User: A tryptophan lies among the helices and loops where a nanobody meets its target, an acyl-CoA dehydrogenase from Burkholderiales.

The target sequence: MPHKRFTTLEQDQLEWISRFADRLRLEQPAFADENRSHEANEIARSLWEQPDWRVLDPHAAAERWIEQQAAH

The starting nanobody: QVQLVESGGGLVQAGGSLRLSCAASGRTFSIYSMAWFRQAPGKEREFVAAVKWTGIIYYADSVKGRFTISRDNAKNTVFLQMNSLKPEDTAVYYCAAYLPYDSSRRSSSHEYWGQGTQVTVSS

The two are predicted to dock like this:
């Protein structure tokens, strides 16, 4: 049985942002570009402020964000 | 596949209390993050409260101090205790479940919603 970790609110935010941004850079080559790599973190921070996004698994959130961009 | 059934809604006077329940089907409830949202007629759905699978809890500012979210993993159930209710709390309340990422699923298959339960707070 995997051991459950208890994290602070700040740790939850930082982990969420990091995981979202890492997934976005992995799936979207433009964000792997050195000049645009920080934009993935900026997107994640903006979405974190929205409760509808914050509750999602951050990798699932990144996939959703990518899908929404492709639909536009 | 997750099915969610809300209960406990009803009509209550301002200042009163209600306790909402959301029973979830499926295995491994403890890995879900659970949330309550609400939607009043003619308004956008708004966040109320969440308990993440890690145990971290979030509340909307409008309900802090009045509402308490909790979960009972043995019963596959999340609760919303609503105290000091106000007419502006009148809405349909929805339960939502959020699954861990699984690359074999579409992004929309990582969240599930109940049908909602009506809460009406009279003055």
């Amino acid at each position: 049985m995997p051991h459950k970790r208890f994290t602070t609110l700040e740790q939850d935010q930082l982990e969420w942002i990091s995981r979202f941004a890492d997934r976005l850079r992995l799936e979207q080559p433009a964000f792997a570009d050195e000049n645009r790599s920080h934009e993935a973190n900026e997107i994640a921070r903006s979405l974190w402020e929205q409760p509808d996004w914050r509750v999602l698994d951050p990798h699932a959130a990144a996939e959703r964000w990518i899908e929404q961009q492709a639909a536009h | 596949q997750v099915q969610l059934v809300e209960s406990g809604g009803g009509l209550v006077q301002a200042g009163g209390s209600l306790r909402l329940s959301c029973a979830a089907s499926g295995r491994t409830f403890s890995i879900y993050s659970m949330a309550w949202f609400r939607q009043a007629p003619g308004k956008e759905r708004e966040f109320v409260a969440a308990v993440k699978w890690t145990g971290i809890i979030y509340y909307a500012d409008s309900v802090k101090g009045r509402f308490t979210i909790s979960r009972d993993n043995a019963k596959n159930t999340v609760f919303l205790q609503m105290n000091s209710l106000k007419p502006e709390d009148t809405a349909v309340y929805y339960c939502a479940a959020y699954l861990p990422y699984d690359s074999s699923r579409r992004s929309s298959s990582h969240e599930y919603w109940g049908q909602g339960t009506q809460v009406t707070v009279s003055s």

How do they fit together?

Reply: That tryptophan, target W48, touches the nanobody's Y58. CDR2 faces target D12 and R54, while CDR3 runs from target V55 toward R64. Numbering is sequential along each chain, and residues belong to the nanobody unless marked as the target's. Every structure and binding change here is computed, with no measurement to confirm it.

User: Would K52Y+W53M+Y98I make a stronger or weaker candidate?

Reply: Far weaker, by prediction, with no reliable pose. In CDR2, K52 loses the charge that pairs with target D12, while W53 has no steady contact to lose. CDR3 gives up the ring lying on target V55 and L56. Either loss could matter.

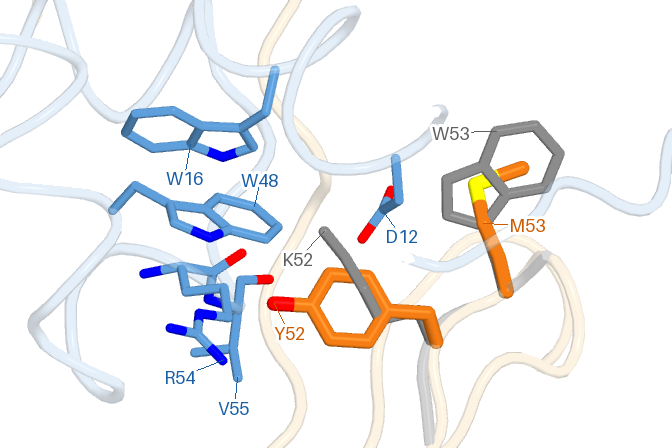
K52Y+W53M overlaid on the starting pose near target D12 and R54, with old side chains gray, new ones orange and target residues blue. Each close-up shows one of several predicted models, with close polar atoms joined by dashes; only those that persist from model to model count as bonds in the text.

User: Is T54S+I56T likely to strengthen binding?

Reply: No, it is predicted to weaken it. In CDR2, S54 only grazes target D12, and residue 56 moves from target T8 to L9 and D12. K52 stops nestling against that aspartate. The smaller, polar threonine may fill this spot less well.

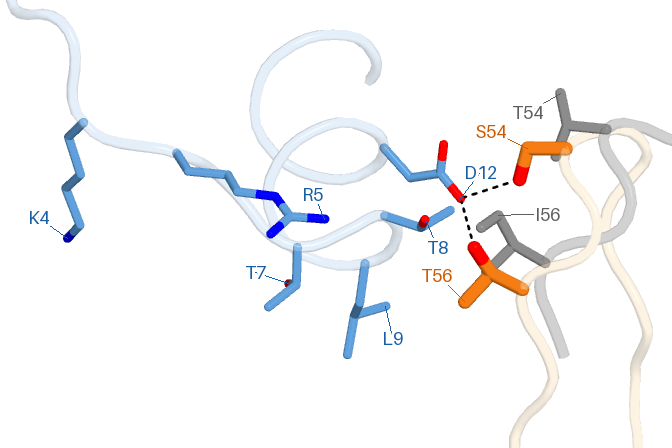
T54S+I56T beside target T8, L9 and D12.

User: Does binding survive W53L+Y98S+E111D intact?

Reply: No, predicted binding drops sharply, and no dependable pose emerges. Serine removes the ring over target V55 and L56, and the shorter aspartate in CDR3 may struggle to reach target R64, E111's salt-bridge partner.

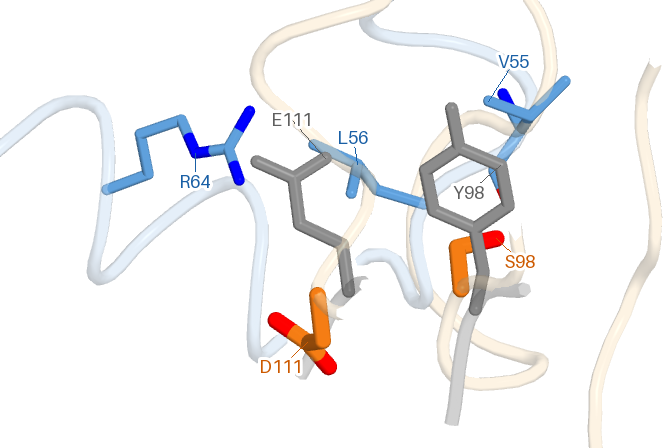
Y98S+E111D overlaid on the starting pose near target V55, L56 and R64.

User: Is Y98A+S107T a stronger or weaker candidate?

Reply: Much weaker, the predictions say, again without a trustworthy pose. Threonine adds a branch where CDR3's S107 meets target E63, R64 and E67. Losing the ring at 98 is the recurring suspect, though it never happens alone.

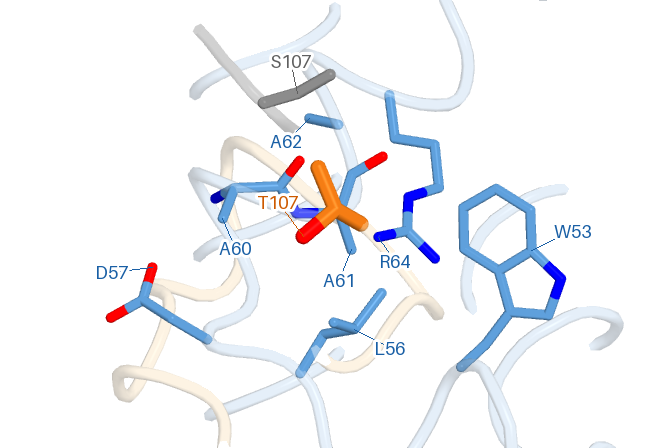
S107T overlaid on the starting pose near target A60 and R64.

User: Is S33T+T54S+L99K likely to help?

Reply: Yes, predicted binding improves, and this becomes the working design. The contacts don't explain why. CDR1 residue 33 still skims target V55, CDR3 residue 99 still skims target D57, S54 brushes target K4, and S107 loses its contacts.

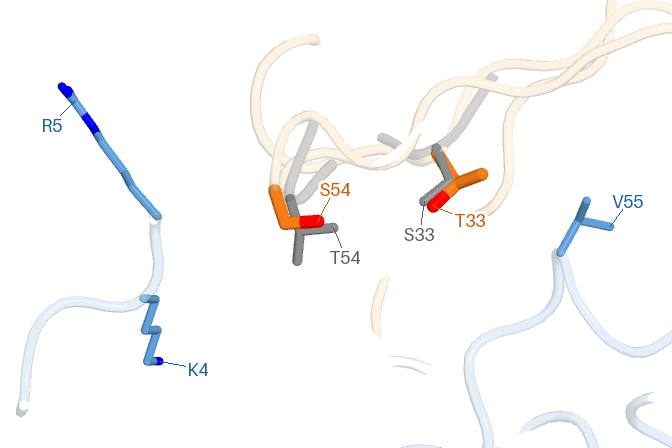
S33T+T54S near target K4, R5 and V55.

User: Does binding hold up with F29E+P100L?

Reply: Yes, it is predicted to improve, so both swaps carry forward. CDR1 residue 29 stays off the target. In CDR3, leucine rests on target D57, which proline hardly reached, although Y101 eases away from it. CDR1's Y32 now covers target L56, D57 and P58. Removing the rigid proline may let the loops settle.

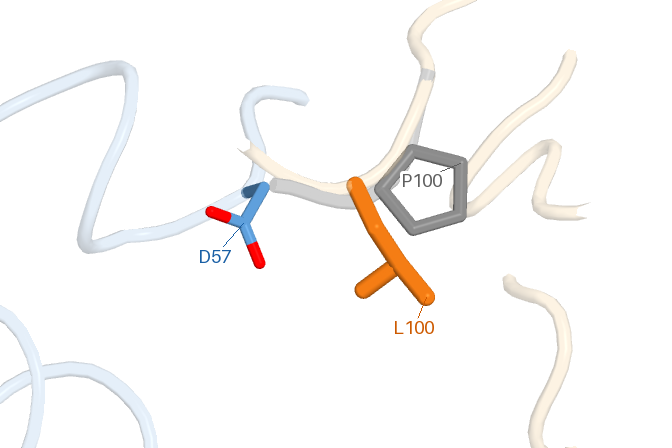
P100L beside target D57.

User: Would Y32Q+Y58E be stronger or weaker?

Reply: Far weaker in the model, and the pose shifts. Q32 lets go of target L56 through P58. In CDR2, E58 pairs with target R54, but loses target W48 and replaces a hydrogen bond to target D12 with a nearby like charge. Repulsion and the lost rings plausibly outweigh the new salt bridge.

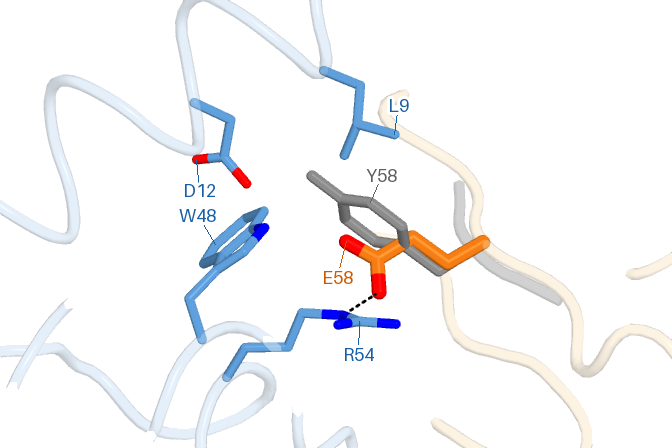
Y58E among target L9, D12, W48 and R54.

User: Is Y58F+Y98F likely to strengthen binding?

Reply: Yes, by prediction, making this the working design. Without its hydroxyl, residue 58 leaves target L9, D12 and W48 for P51 and V55, keeping R54. F98 still covers target V55 and L56, and Y32 reaches that valine too. Nonpolar rings seem to suit this greasy patch, though neither swap is isolated.

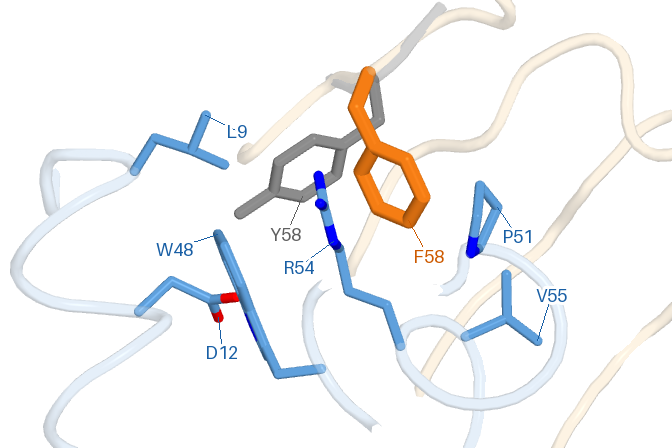
Y58F near target W48, P51, R54 and V55.

User: Does binding survive A35S+S107R?

Reply: Yes, it is predicted to be about level, and the working design stands. CDR1 residue 35 grazes target V55 either way. Unlike the now idle serine, R107 pairs with target E67, but it also nears the positive target R64, and L100 loses its contact. These effects may cancel.

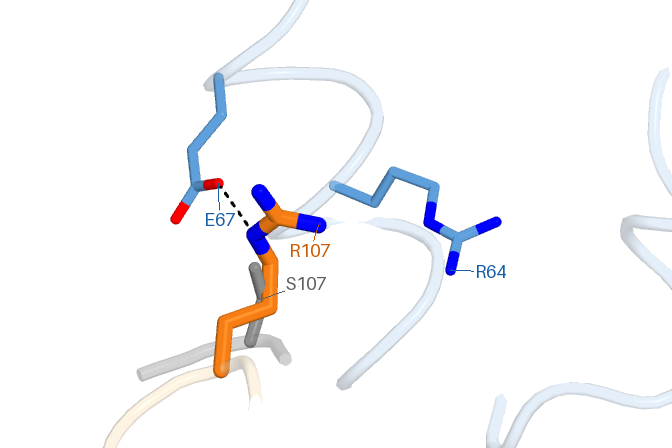
S107R near target R64 and E67.

User: Is Y32A+E111M stronger or weaker?

Reply: Weaker, as modelled. Alanine abandons target V55 through P58. M111 touches target L56 and R64 but cannot form glutamate's salt bridge, so its nonpolar contact appears to be poor compensation.

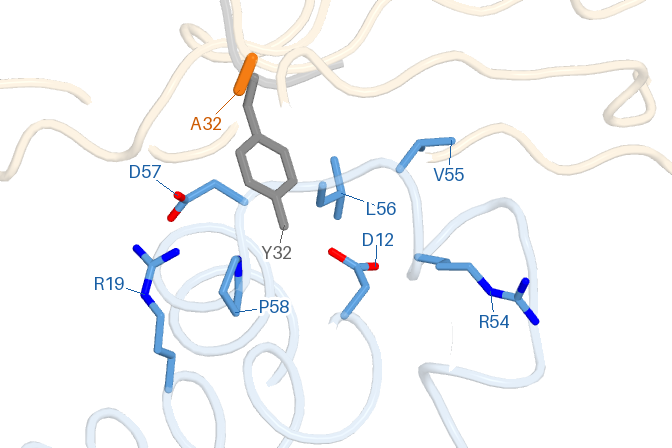
Y32A beside target V55, L56, D57 and P58.

User: Is W53R+F58Y likely to improve things?

Reply: No, the prediction is neutral, so neither is kept. Residue 53 stays clear of the target. Y58 trades target P51 and V55 for L9, W48 and the hydrogen bond to D12. Either ring seems workable here.

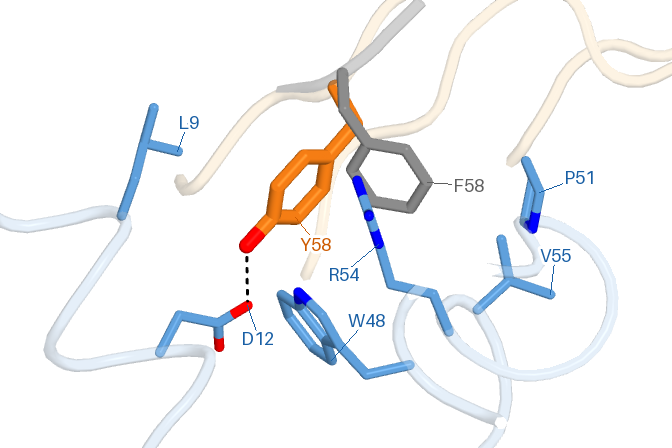
F58Y near target L9, D12, W48 and V55.

User: Does binding come through Y32H+S54E+F58Y intact?

Reply: No, predicted binding weakens and the pose moves. Y58 bonds to target D12 again, but neither H32 nor E54 holds the target. T33 and K52 lose their hydrogen bonds to the backbone of target V55 and R54, respectively. Histidine may be too small and polar to replace Y32.

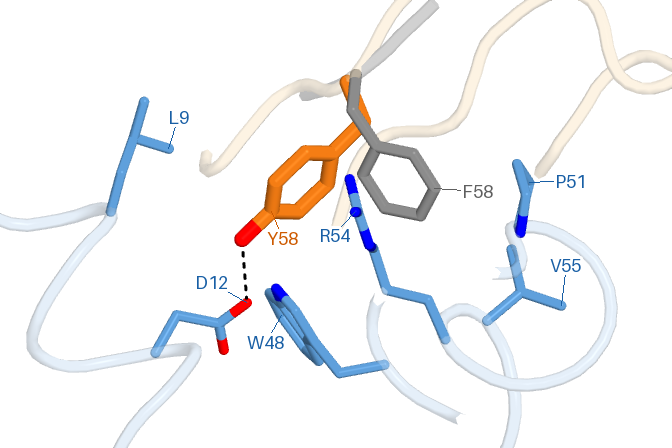
F58Y beside target D12, W48 and R54.

User: Would F58V+F98Y be a stronger or weaker candidate?

Reply: Far weaker, by prediction. Y98 keeps target V55 and L56, but V58 leaves target P51 and V55 and scarcely reaches R54. Framework F47 also loses target V55. Valine is probably too short to do a ring's job.

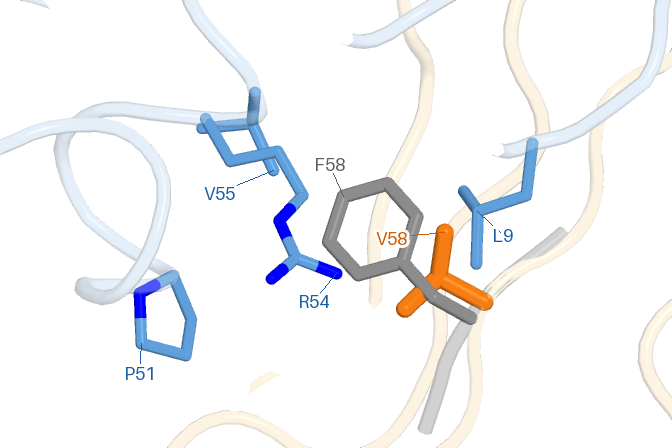
F58V near target P51, R54 and V55.

User: Is F58Y+S107Y likely to strengthen binding?

Reply: No, a large drop is predicted. Y58 returns to target D12 and W48, while Y107 gains target R23, H59 and A60. Y32 loses target V55, and K52 loosens against target R54. Since F58Y is tolerated alongside W53R, the bulky Y107 is the likelier cause, despite its added contacts.

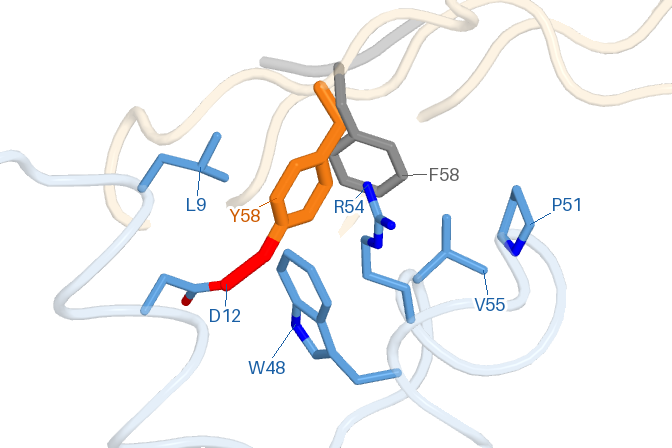
F58Y among target L9, D12, W48 and R54.

User: Does binding survive Y101V+S107D?

Reply: Yes, it is computed to be about equal, and the working design stays. In CDR3, V101 keeps target H59 and A60, loses target E63, and shifts its backbone hydrogen bond from target D57 to H59. D107 makes no steady contact. A ring seems optional at 101.

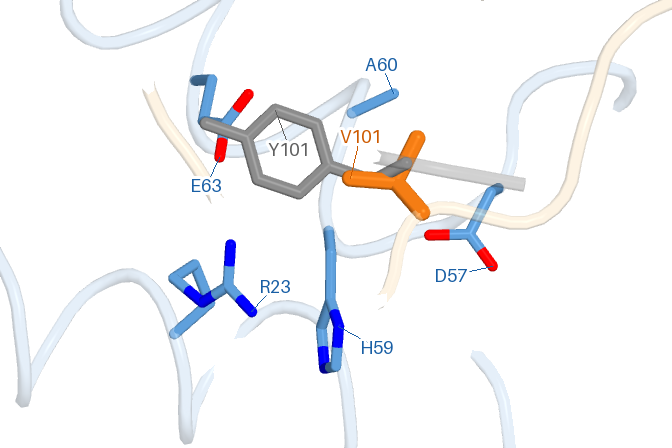
Y101V near target D57, H59, A60 and E63.

User: Is Y32F+T33M+F98Y stronger or weaker?

Reply: Much weaker in the prediction, with no credible pose. Both rings remain, but T33, which hydrogen-bonds to the backbone of target V55, becomes a longer side chain without a hydroxyl. That may disrupt the fit, though the other swaps could contribute.

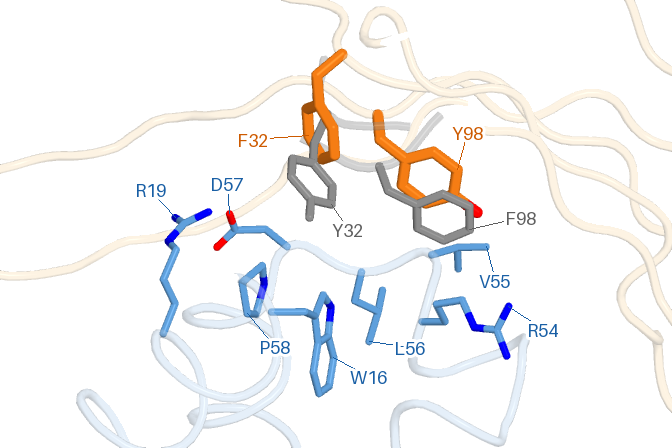
Y32F+F98Y overlaid on the working design's pose near target V55 through P58.

User: Is I56M+K99N likely to help?

Reply: No, it is predicted to be neutral and is not kept. M56 retains target T7, L9 and D12, losing T8, so another sizeable nonpolar side chain appears to serve. Residue 99 still only brushes target D57.

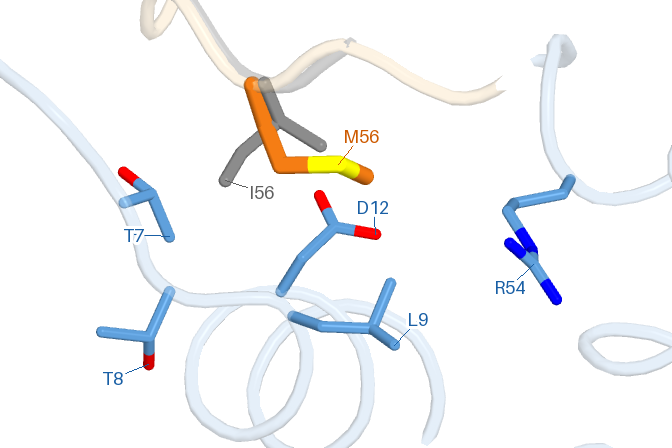
I56M beside target T7, T8, L9 and D12.

User: Does binding survive G55R+F98A?

Reply: No, it is predicted to fall steeply, with no reliable pose. Arginine adds bulk at a CDR2 glycine that has no steady contact, possibly straining the loop. Alanine again strips the ring from target V55 and L56.

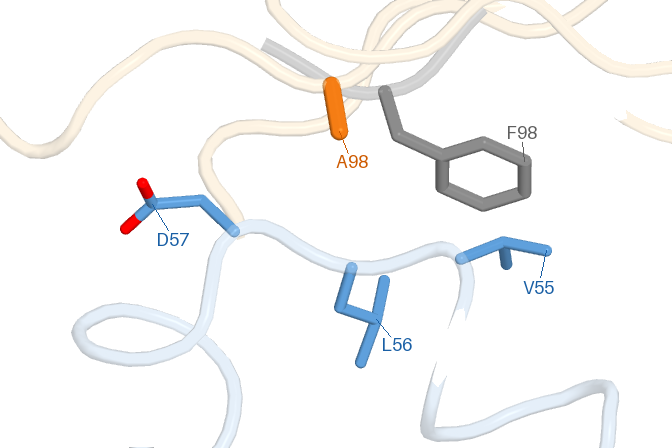
F98A near target V55, L56 and D57.

User: Which design comes out best overall?

Reply: The one carrying F29E+S33T+T54S+Y58F+Y98F+L99K+P100L. It is predicted to bind far better than the start, with a confidently modelled interface.

Its sequence: QVQLVESGGGLVQAGGSLRLSCAASGRTESIYTMAWFRQAPGKEREFVAAVKWSGIIFYADSVKGRFTISRDNAKNTVFLQMNSLKPEDTAVYYCAAFKLYDSSRRSSSHEYWGQGTQVTVSS

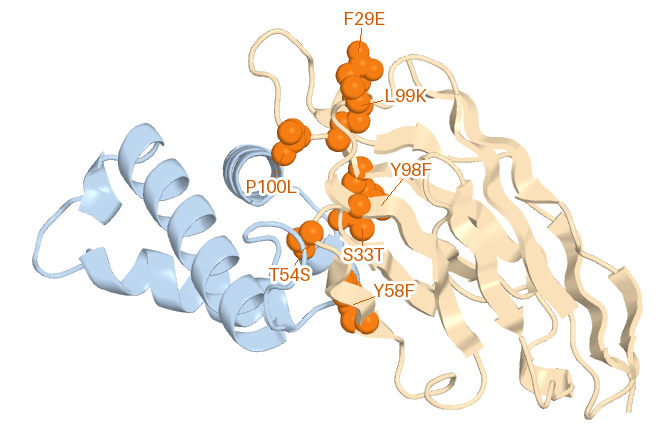
The final complex, with the target pale blue, the nanobody pale orange and side chains that differ from the start as orange spheres.

User: So what does this target want from a binder?

Reply: The predictions favor aromatic cover around target V55: tyrosine at 32 and rings at 58 and 98, both phenylalanine in the best design, supported by framework F47. That design also uses compact T33 to bond to the target backbone, positive K52 against target D12, negative E111 against target R64, and nonpolar side chains at 56 and 100. Positions 99 and 101 look more forgiving.

They disfavor losing the rings at 32, 58 or 98, placing an acid at 58 beside target D12, and probably a bulky ring at 107. Because the swaps come in groups, each preference remains an inference.